A tryptophan, lying among leucines on a largely helical surface with charged residues around it, was the most distinctive feature of this site on the bacterial protein Gll1679. A 68-residue minibinder was varied against that surface, each mutant being made from the best design so far, the running best. All structures and outcomes described here came from computation, and none was measured in an experiment.

Target sequence: MSSFVLDCSIAICWCIEDEATPQTDALLERLRDEGAIVPPLWYFELGNVLLQAERRGRLNAAQVSARLGLIAELPISSDEGRAARALHETLLLARGEKLTLYDAAYLELAMRRALPIATKDSALRAAALRVGVDVLPP

Starting binder: NRMKRIAEAVARLSDEELEAAVRREDRIRAFARGLDPVDRFFVLLFLVFAVEELEARRRRRRRRRRRR

In silico complex, binder last:
Amino acid sequence: MSSFVLDCSIAICWCIEDEATPQTDALLERLRDEGAIVPPLWYFELGNVLLQAERRGRLNAAQVSARLGLIAELPISSDEGRAARALHETLLLARGEKLTLYDAAYLELAMRRALPIATKDSALRAAALRVGVDVLPP
Amino acid sequence: NRMKRIAEAVARLSDEELEAAVRREDRIRAFARGLDPVDRFFVLLFLVFAVEELEARRRRRRRRRRRR
């Protein structure tokens, strides 16, 4: 089945009310039909964004727990079985495209699986286009 | 967009309607388990927003009492 690589920046739009757009809503419909795949670090990034929102007073602890529960209902799978070669390729990609290692992990996954990447991060979008990975929303 | 429409619908509910939805949380969650994952997400989102709206209204009422 088709899928896409899901960056944390898109998932945040689904659980924080003032981040939602028609384009990110349309990606939820695509998710329903195709599912999405993430690197394992994605879960830590999601948790960190919500934890920082709590620390800044944007959300309280109950609200963070609620958002985590909502995301857990979605058909998102983790990329299992990463080999040492995937880390090496990720590092080379980070150097070559001047990305953080974390952003490069998303791009490496998209390249390895020949999938588009869903992200709002401008640096990651630009890098994806340079290496021939389709970007969502277009 | 659907999230915004859900938030607007919740904002229009009466206190009684919000309280009824919150009291029925377990039933709503049981119903949602029978839906596909994205439809379930939106049902649960409605419930989350309903709880938050009811708490916000309670906070506003408490602030008014303290200002007297």

In the starting model, the binder's third helix lay across target W14, L28, L70 and L74, with salt bridges to target R32, R67 and E73. The beginning of its first helix reached target W14, C15, E17, D25 and E29.

The first mutant was M3→I/P37→I. Binder M3, in the first helix, had rested against target W14, C15 and E17, and binder P37, at the start of the third, against target P75. The pair reduced predicted binding relative to the starting design, which stayed the running best. I3 exchanged target C15 for A20, and I37 added target L74. Binder K4 gained a hydrogen bond to the target A20 backbone, but the salt bridges from binder R2 to target E29 and from binder D39 to target R32 disappeared. Branched isoleucine may have fitted less well than flexible methionine, though neither substitution was tested alone.

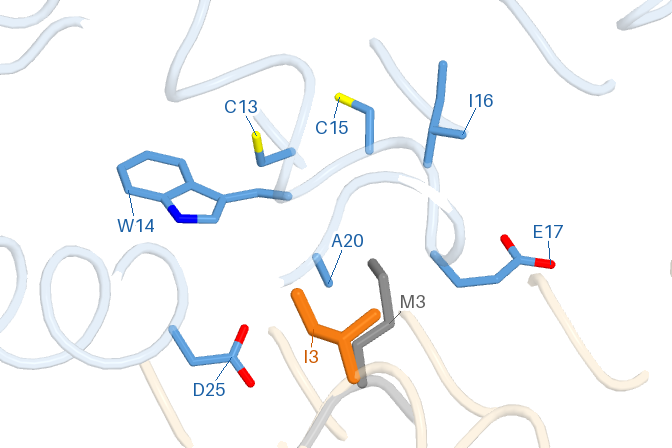
M3→I near target W14, C15, E17 and A20, with the old side chain in gray, the new one in orange and target residues in blue. Only one of the repeated predictions is pictured each time, with dashes for its possible hydrogen bonds; the text follows the consensus of the predictions, so the two can differ.

A7→G changed a first-helix alanine that only grazed target E17. Predicted affinity stayed about level with the running best, and the substitution was not kept. Glycine grazed E17 too, suggesting that the alanine methyl group contributed little.

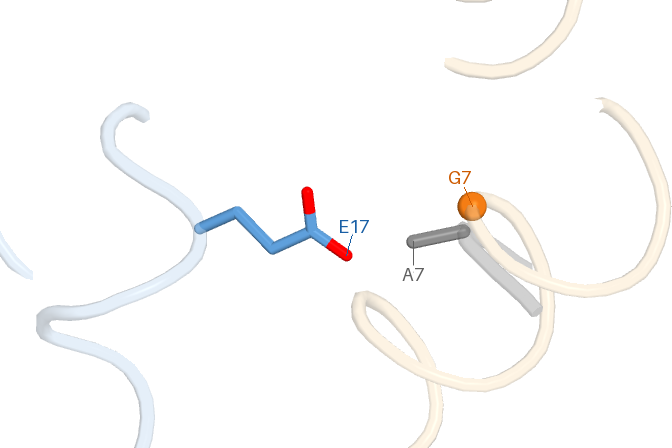
A7→G beside target E17.

V38→M replaced a third-helix valine that leaned on target R32. The target was predicted to find this mutant a far looser partner, and valine stayed. The binder could not be placed reliably, leaving no contacts to interpret. Possibly the position suited a compact, branched side chain better than a long, flexible one.

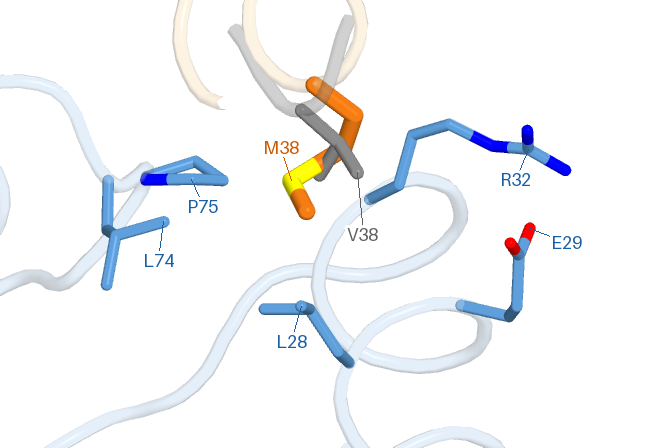
V38→M with target L28, E29 and R32.

F41→M altered the third-helix residue whose ring sat among target W14, L28, L70 and L74. It sharply reduced predicted binding relative to the running best and was dropped. No dependable model of the complex emerged. Since methionine is also hydrophobic, the result suggested that this patch needed the breadth and rigidity of an aromatic ring.

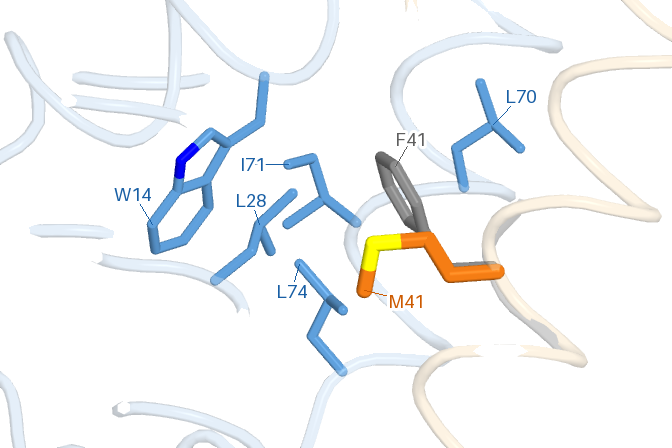
F41→M laid onto the earlier design's pose, among target W14, L28, L70 and L74.

P37→V replaced the binder proline that touched target P75. Predicted affinity improved, and this mutant became the running best. V37 kept P75 and added target R32 and L74, binder V38 spread onto target L28 and E29, and binder N1 hydrogen-bonded to the target A20 backbone. Binder R2 no longer lay near the like-charged target R32, while binder D39 lost its salt bridge to that arginine. Valine probably seated this end of the helix more snugly. Isoleucine here had accompanied a loss, which could have reflected either its extra bulk or the simultaneous M3→I.

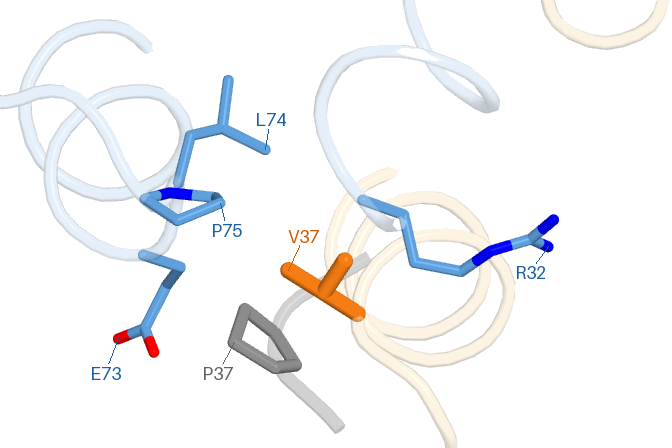
P37→V beside target R32, L74 and P75.

F49→A removed a ring farther along the third helix that had only brushed target R67. The prediction was for a much looser partner than the running best, so F49 stayed. The mutant had no trustworthy placement, and so slight a contact did not explain the loss. The ring may have supported the binder's own fold.

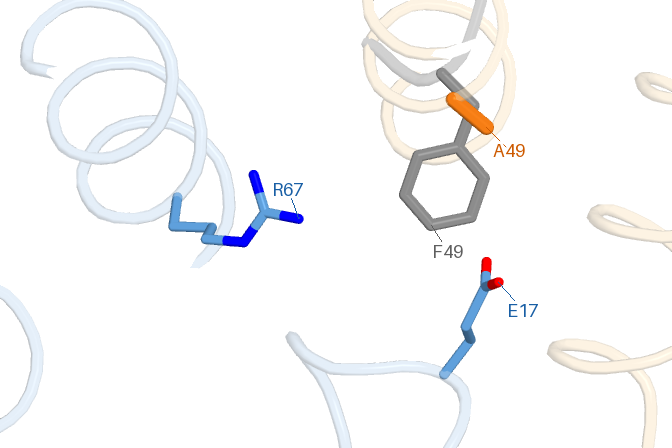
F49→A with target E17 and R67.

R2→V/F41→N changed binder R2, which made a backbone hydrogen bond with target D25, and the ring lying against target W14, L28, L70 and L74. Together they greatly reduced computed binding, and neither was kept. No convincing arrangement of the two proteins was found. A small, polar asparagine would be expected to suit that hydrophobic patch poorly, consistent with F41→M, although R2→V could also have contributed.

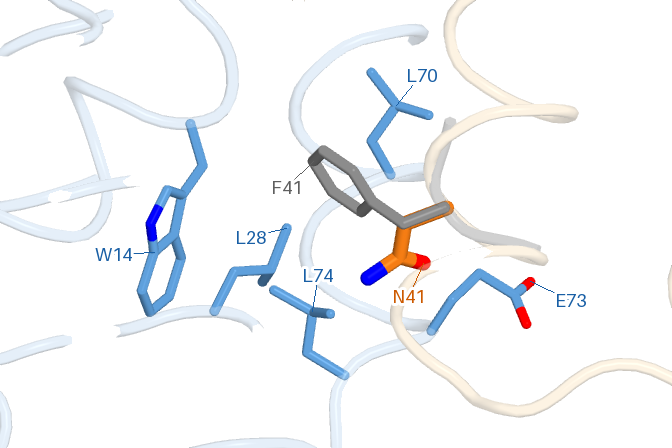
F41→N laid onto the earlier design's pose, near target W14, L28, L70 and L74.

F42→I/V48→F involved two third-helix residues, F42 against target L28 and V48 against target A66 and L70. Predicted affinity fell far below that of the running best, and the pair was discarded. With the binding geometry uncertain, the cause remained open. Phenylalanine may have crowded the target helix at A66, or isoleucine may have covered L28 less well than a ring.

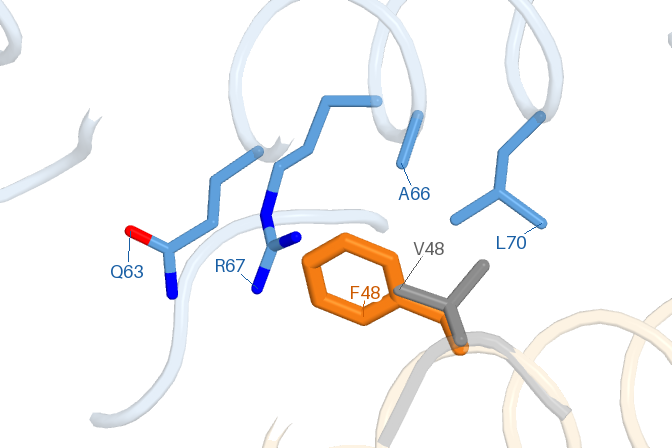
V48→F laid onto the earlier design's pose, facing target Q63, A66, R67 and L70.

N1→I changed the binder's first residue, which touched target A20 and hydrogen-bonded to its backbone. The target was predicted to find this an essentially unchanged partner, and the running best kept N1. Isoleucine gave up the hydrogen bond but lay along target A20, T21 and P22, so added nonpolar contact plausibly offset the polar loss.

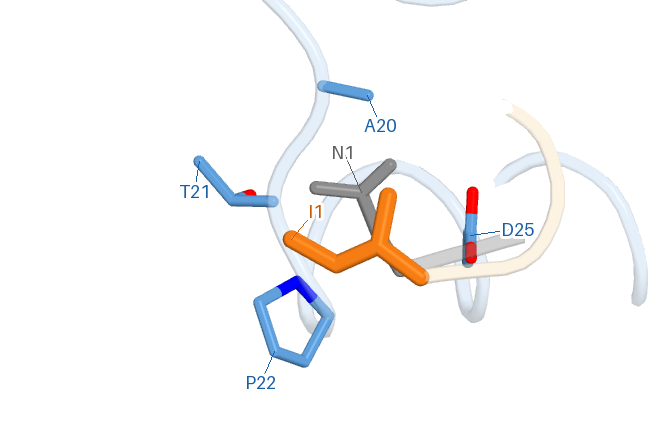
N1→I beside target A20, T21 and P22.

A7→H/E52→Q altered the binder alanine close to target E17 and a third-helix glutamate that touched target Q63 and formed a salt bridge with target R67. The combination cut predicted binding severely and was not carried forward. The complex could not be modelled with confidence. Neutral glutamine could not have preserved the salt bridge, and histidine may have been too bulky where alanine and glycine both fitted, but these effects were not separated.

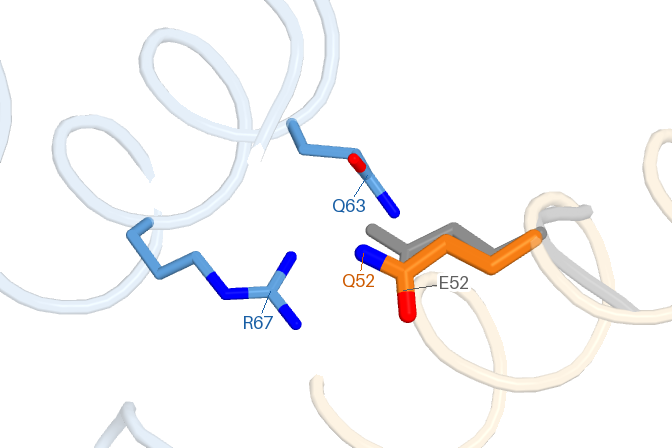
E52→Q laid onto the earlier design's pose, beside target Q63 and R67.

D39→E/F41→Y changed binder D39, which by then had no steady contact with the target, and the binder ring among target W14, L28, L70 and L74. Computed affinity rose, and both substitutions joined V37 in the running best. Y41 kept the ring's contacts and added a hydrogen bond to the backbone of target W14, while E39 still had no consistent partner. Tyrosine offered the likelier explanation, since it supplied a hydroxyl without sacrificing aromatic shape. However, it was not tested alone, and glutamate, which favors helices more than aspartate does, may have helped.

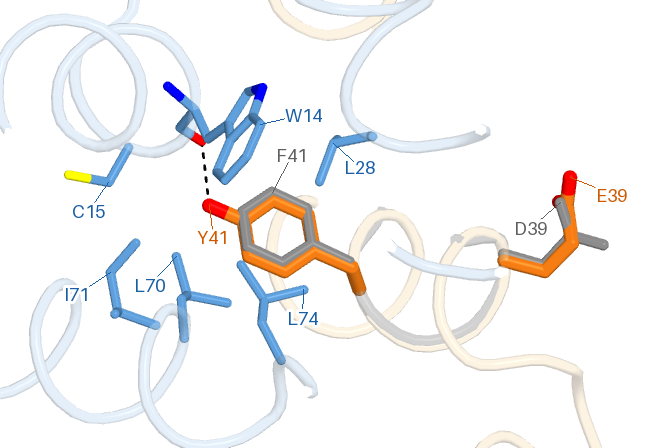
D39→E/F41→Y with target W14, L28, L70 and L74.

L44→I replaced a third-helix leucine that lay against target E73. This made a looser predicted partner than the running best, and leucine stayed. I44 contacted target L70 instead, binder V48 lost its contact with L70, and the salt bridge between binder R40 and target E73 broke. The two side chains are the same size, so moving the branch nearer the backbone apparently disturbed the neighboring helical turns.

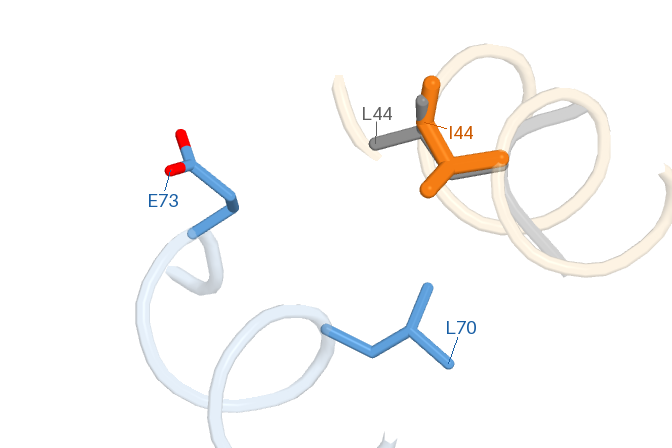
L44→I with target L70 and E73.

V37→F/R40→K changed the binder valine touching target R32, L74 and P75 and the third-helix arginine paired with target E73. The pair lowered predicted binding by a large margin and was set aside. Yet F37 kept those contacts and added target L28 and L31, and K40 preserved the salt bridge, so the contacts did not explain the result. The ring may have fitted only with strain, or lysine may have been a poor stand-in for arginine.

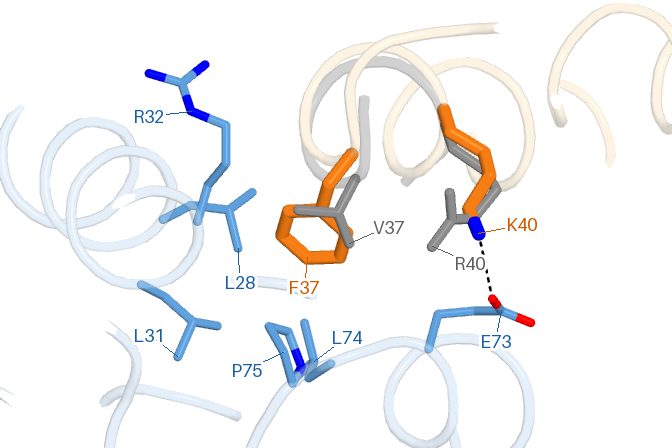
V37→F/R40→K among target L28, L31, R32, E73, L74 and P75.

R2→E/V37→T changed binder R2, with its backbone hydrogen bond to target D25, and the same valine beside target R32, L74 and P75. Modelled affinity was greatly diminished, and the running best stood. No reliable bound structure was obtained. Glutamate could have been repelled by target D25 and E29, while threonine, though shaped like valine, would have brought a hydroxyl to a mostly nonpolar contact. Either might have accounted for the loss.

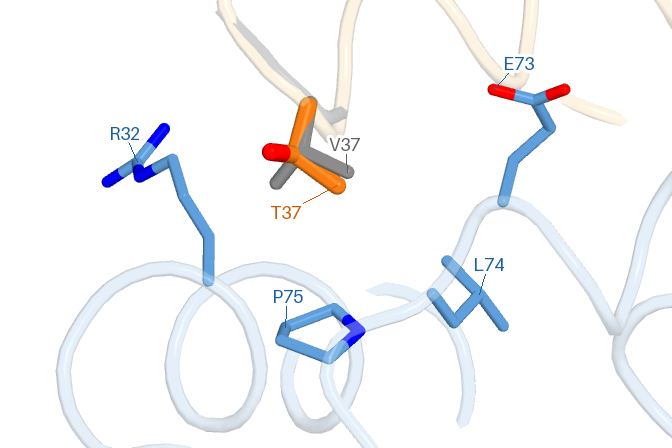
V37→T laid onto the earlier design's pose, near target R32, L74 and P75.

V38→I/F42→Y altered binder V38, which touched target L28, E29 and R32, and binder F42, a turn away and also against L28. The target was predicted to find this mutant a tighter partner, and it became the running best. Both new residues kept their predecessors' partners, while binder D36 packed less against target R32 and binder V37 lost target L74. The contacts therefore offered no clear reason for the gain. Isoleucine may have filled more space while retaining the branching that methionine lacked, and tyrosine may have suited a partly exposed edge, but neither could be credited alone.

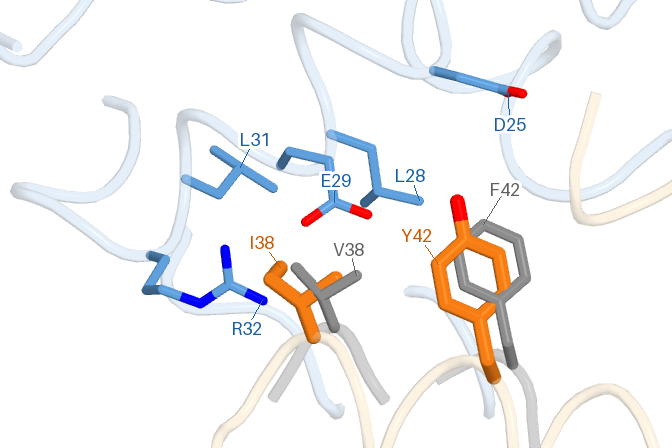
V38→I/F42→Y beside target D25, L28, E29 and R32.

Y41→P/Y42→F changed both binder tyrosines. Y41 had been hydrogen-bonded to target W14 and nestled among the target leucines, and Y42 had rested on target L28. The substitutions reduced predicted binding drastically and were not kept. No credible placement remained. Proline was the likelier cause, because it removed the ring and hydroxyl and tends to disrupt helices, whereas phenylalanine at position 42 had served in earlier designs.

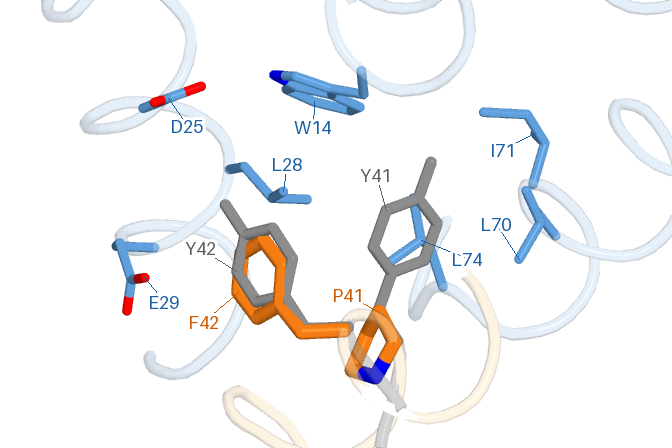
Y41→P/Y42→F laid onto the earlier design's pose, with target W14, L28, L70 and L74.

The best design overall was thus the one reached with V38→I/F42→Y, carrying P37→V/V38→I/D39→E/F41→Y/F42→Y in all. Its predicted binding was far better than that of the starting design, and its interface was modelled with confidence.

Final binder: NRMKRIAEAVARLSDEELEAAVRREDRIRAFARGLDVIERYYVLLFLVFAVEELEARRRRRRRRRRRR

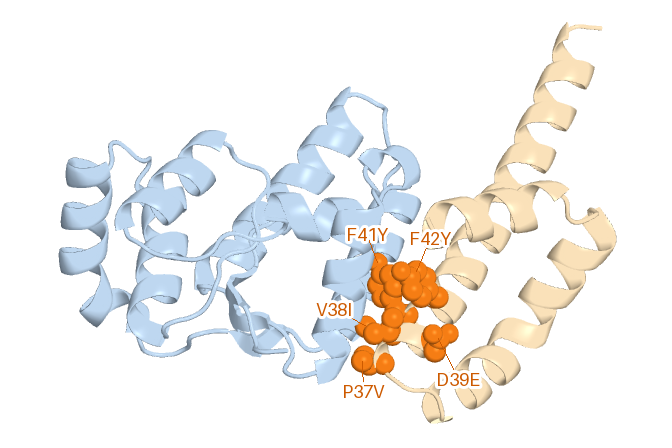
The whole final complex, with the target in pale blue, the binder in pale orange and the side chains that differ from the start as orange spheres.

Taken together, the predictions favored a helix presenting an aromatic ring at binder position 41 to target W14, L28, L70 and L74, with tyrosine also able to reach the W14 backbone. Around it they favored branched hydrophobic residues, valine at 37 against target P75 and isoleucine at 38 against target L28, E29 and R32, along with a ring at 42 over target L28. The best design continued this nonpolar stripe with binder L44, L45 and V48, and kept binder M3 against target W14. Complementary charges bordered it, with binder D36, R40 and E52 meeting target R32, E73 and R67, respectively. Binder position 1 tolerated isoleucine, and position 7 glycine.

The predictions argued most directly against methionine at binder position 38 or 41, isoleucine at 44 and alanine at 49. With less certainty, because the substitutions came in pairs, they also disfavored asparagine or proline at 41, large side chains at 7, 37 or 48, a polar residue at 37, isoleucine at 3 or 42, replacing the arginines at 2 or 40, and removing the negative charge at 52.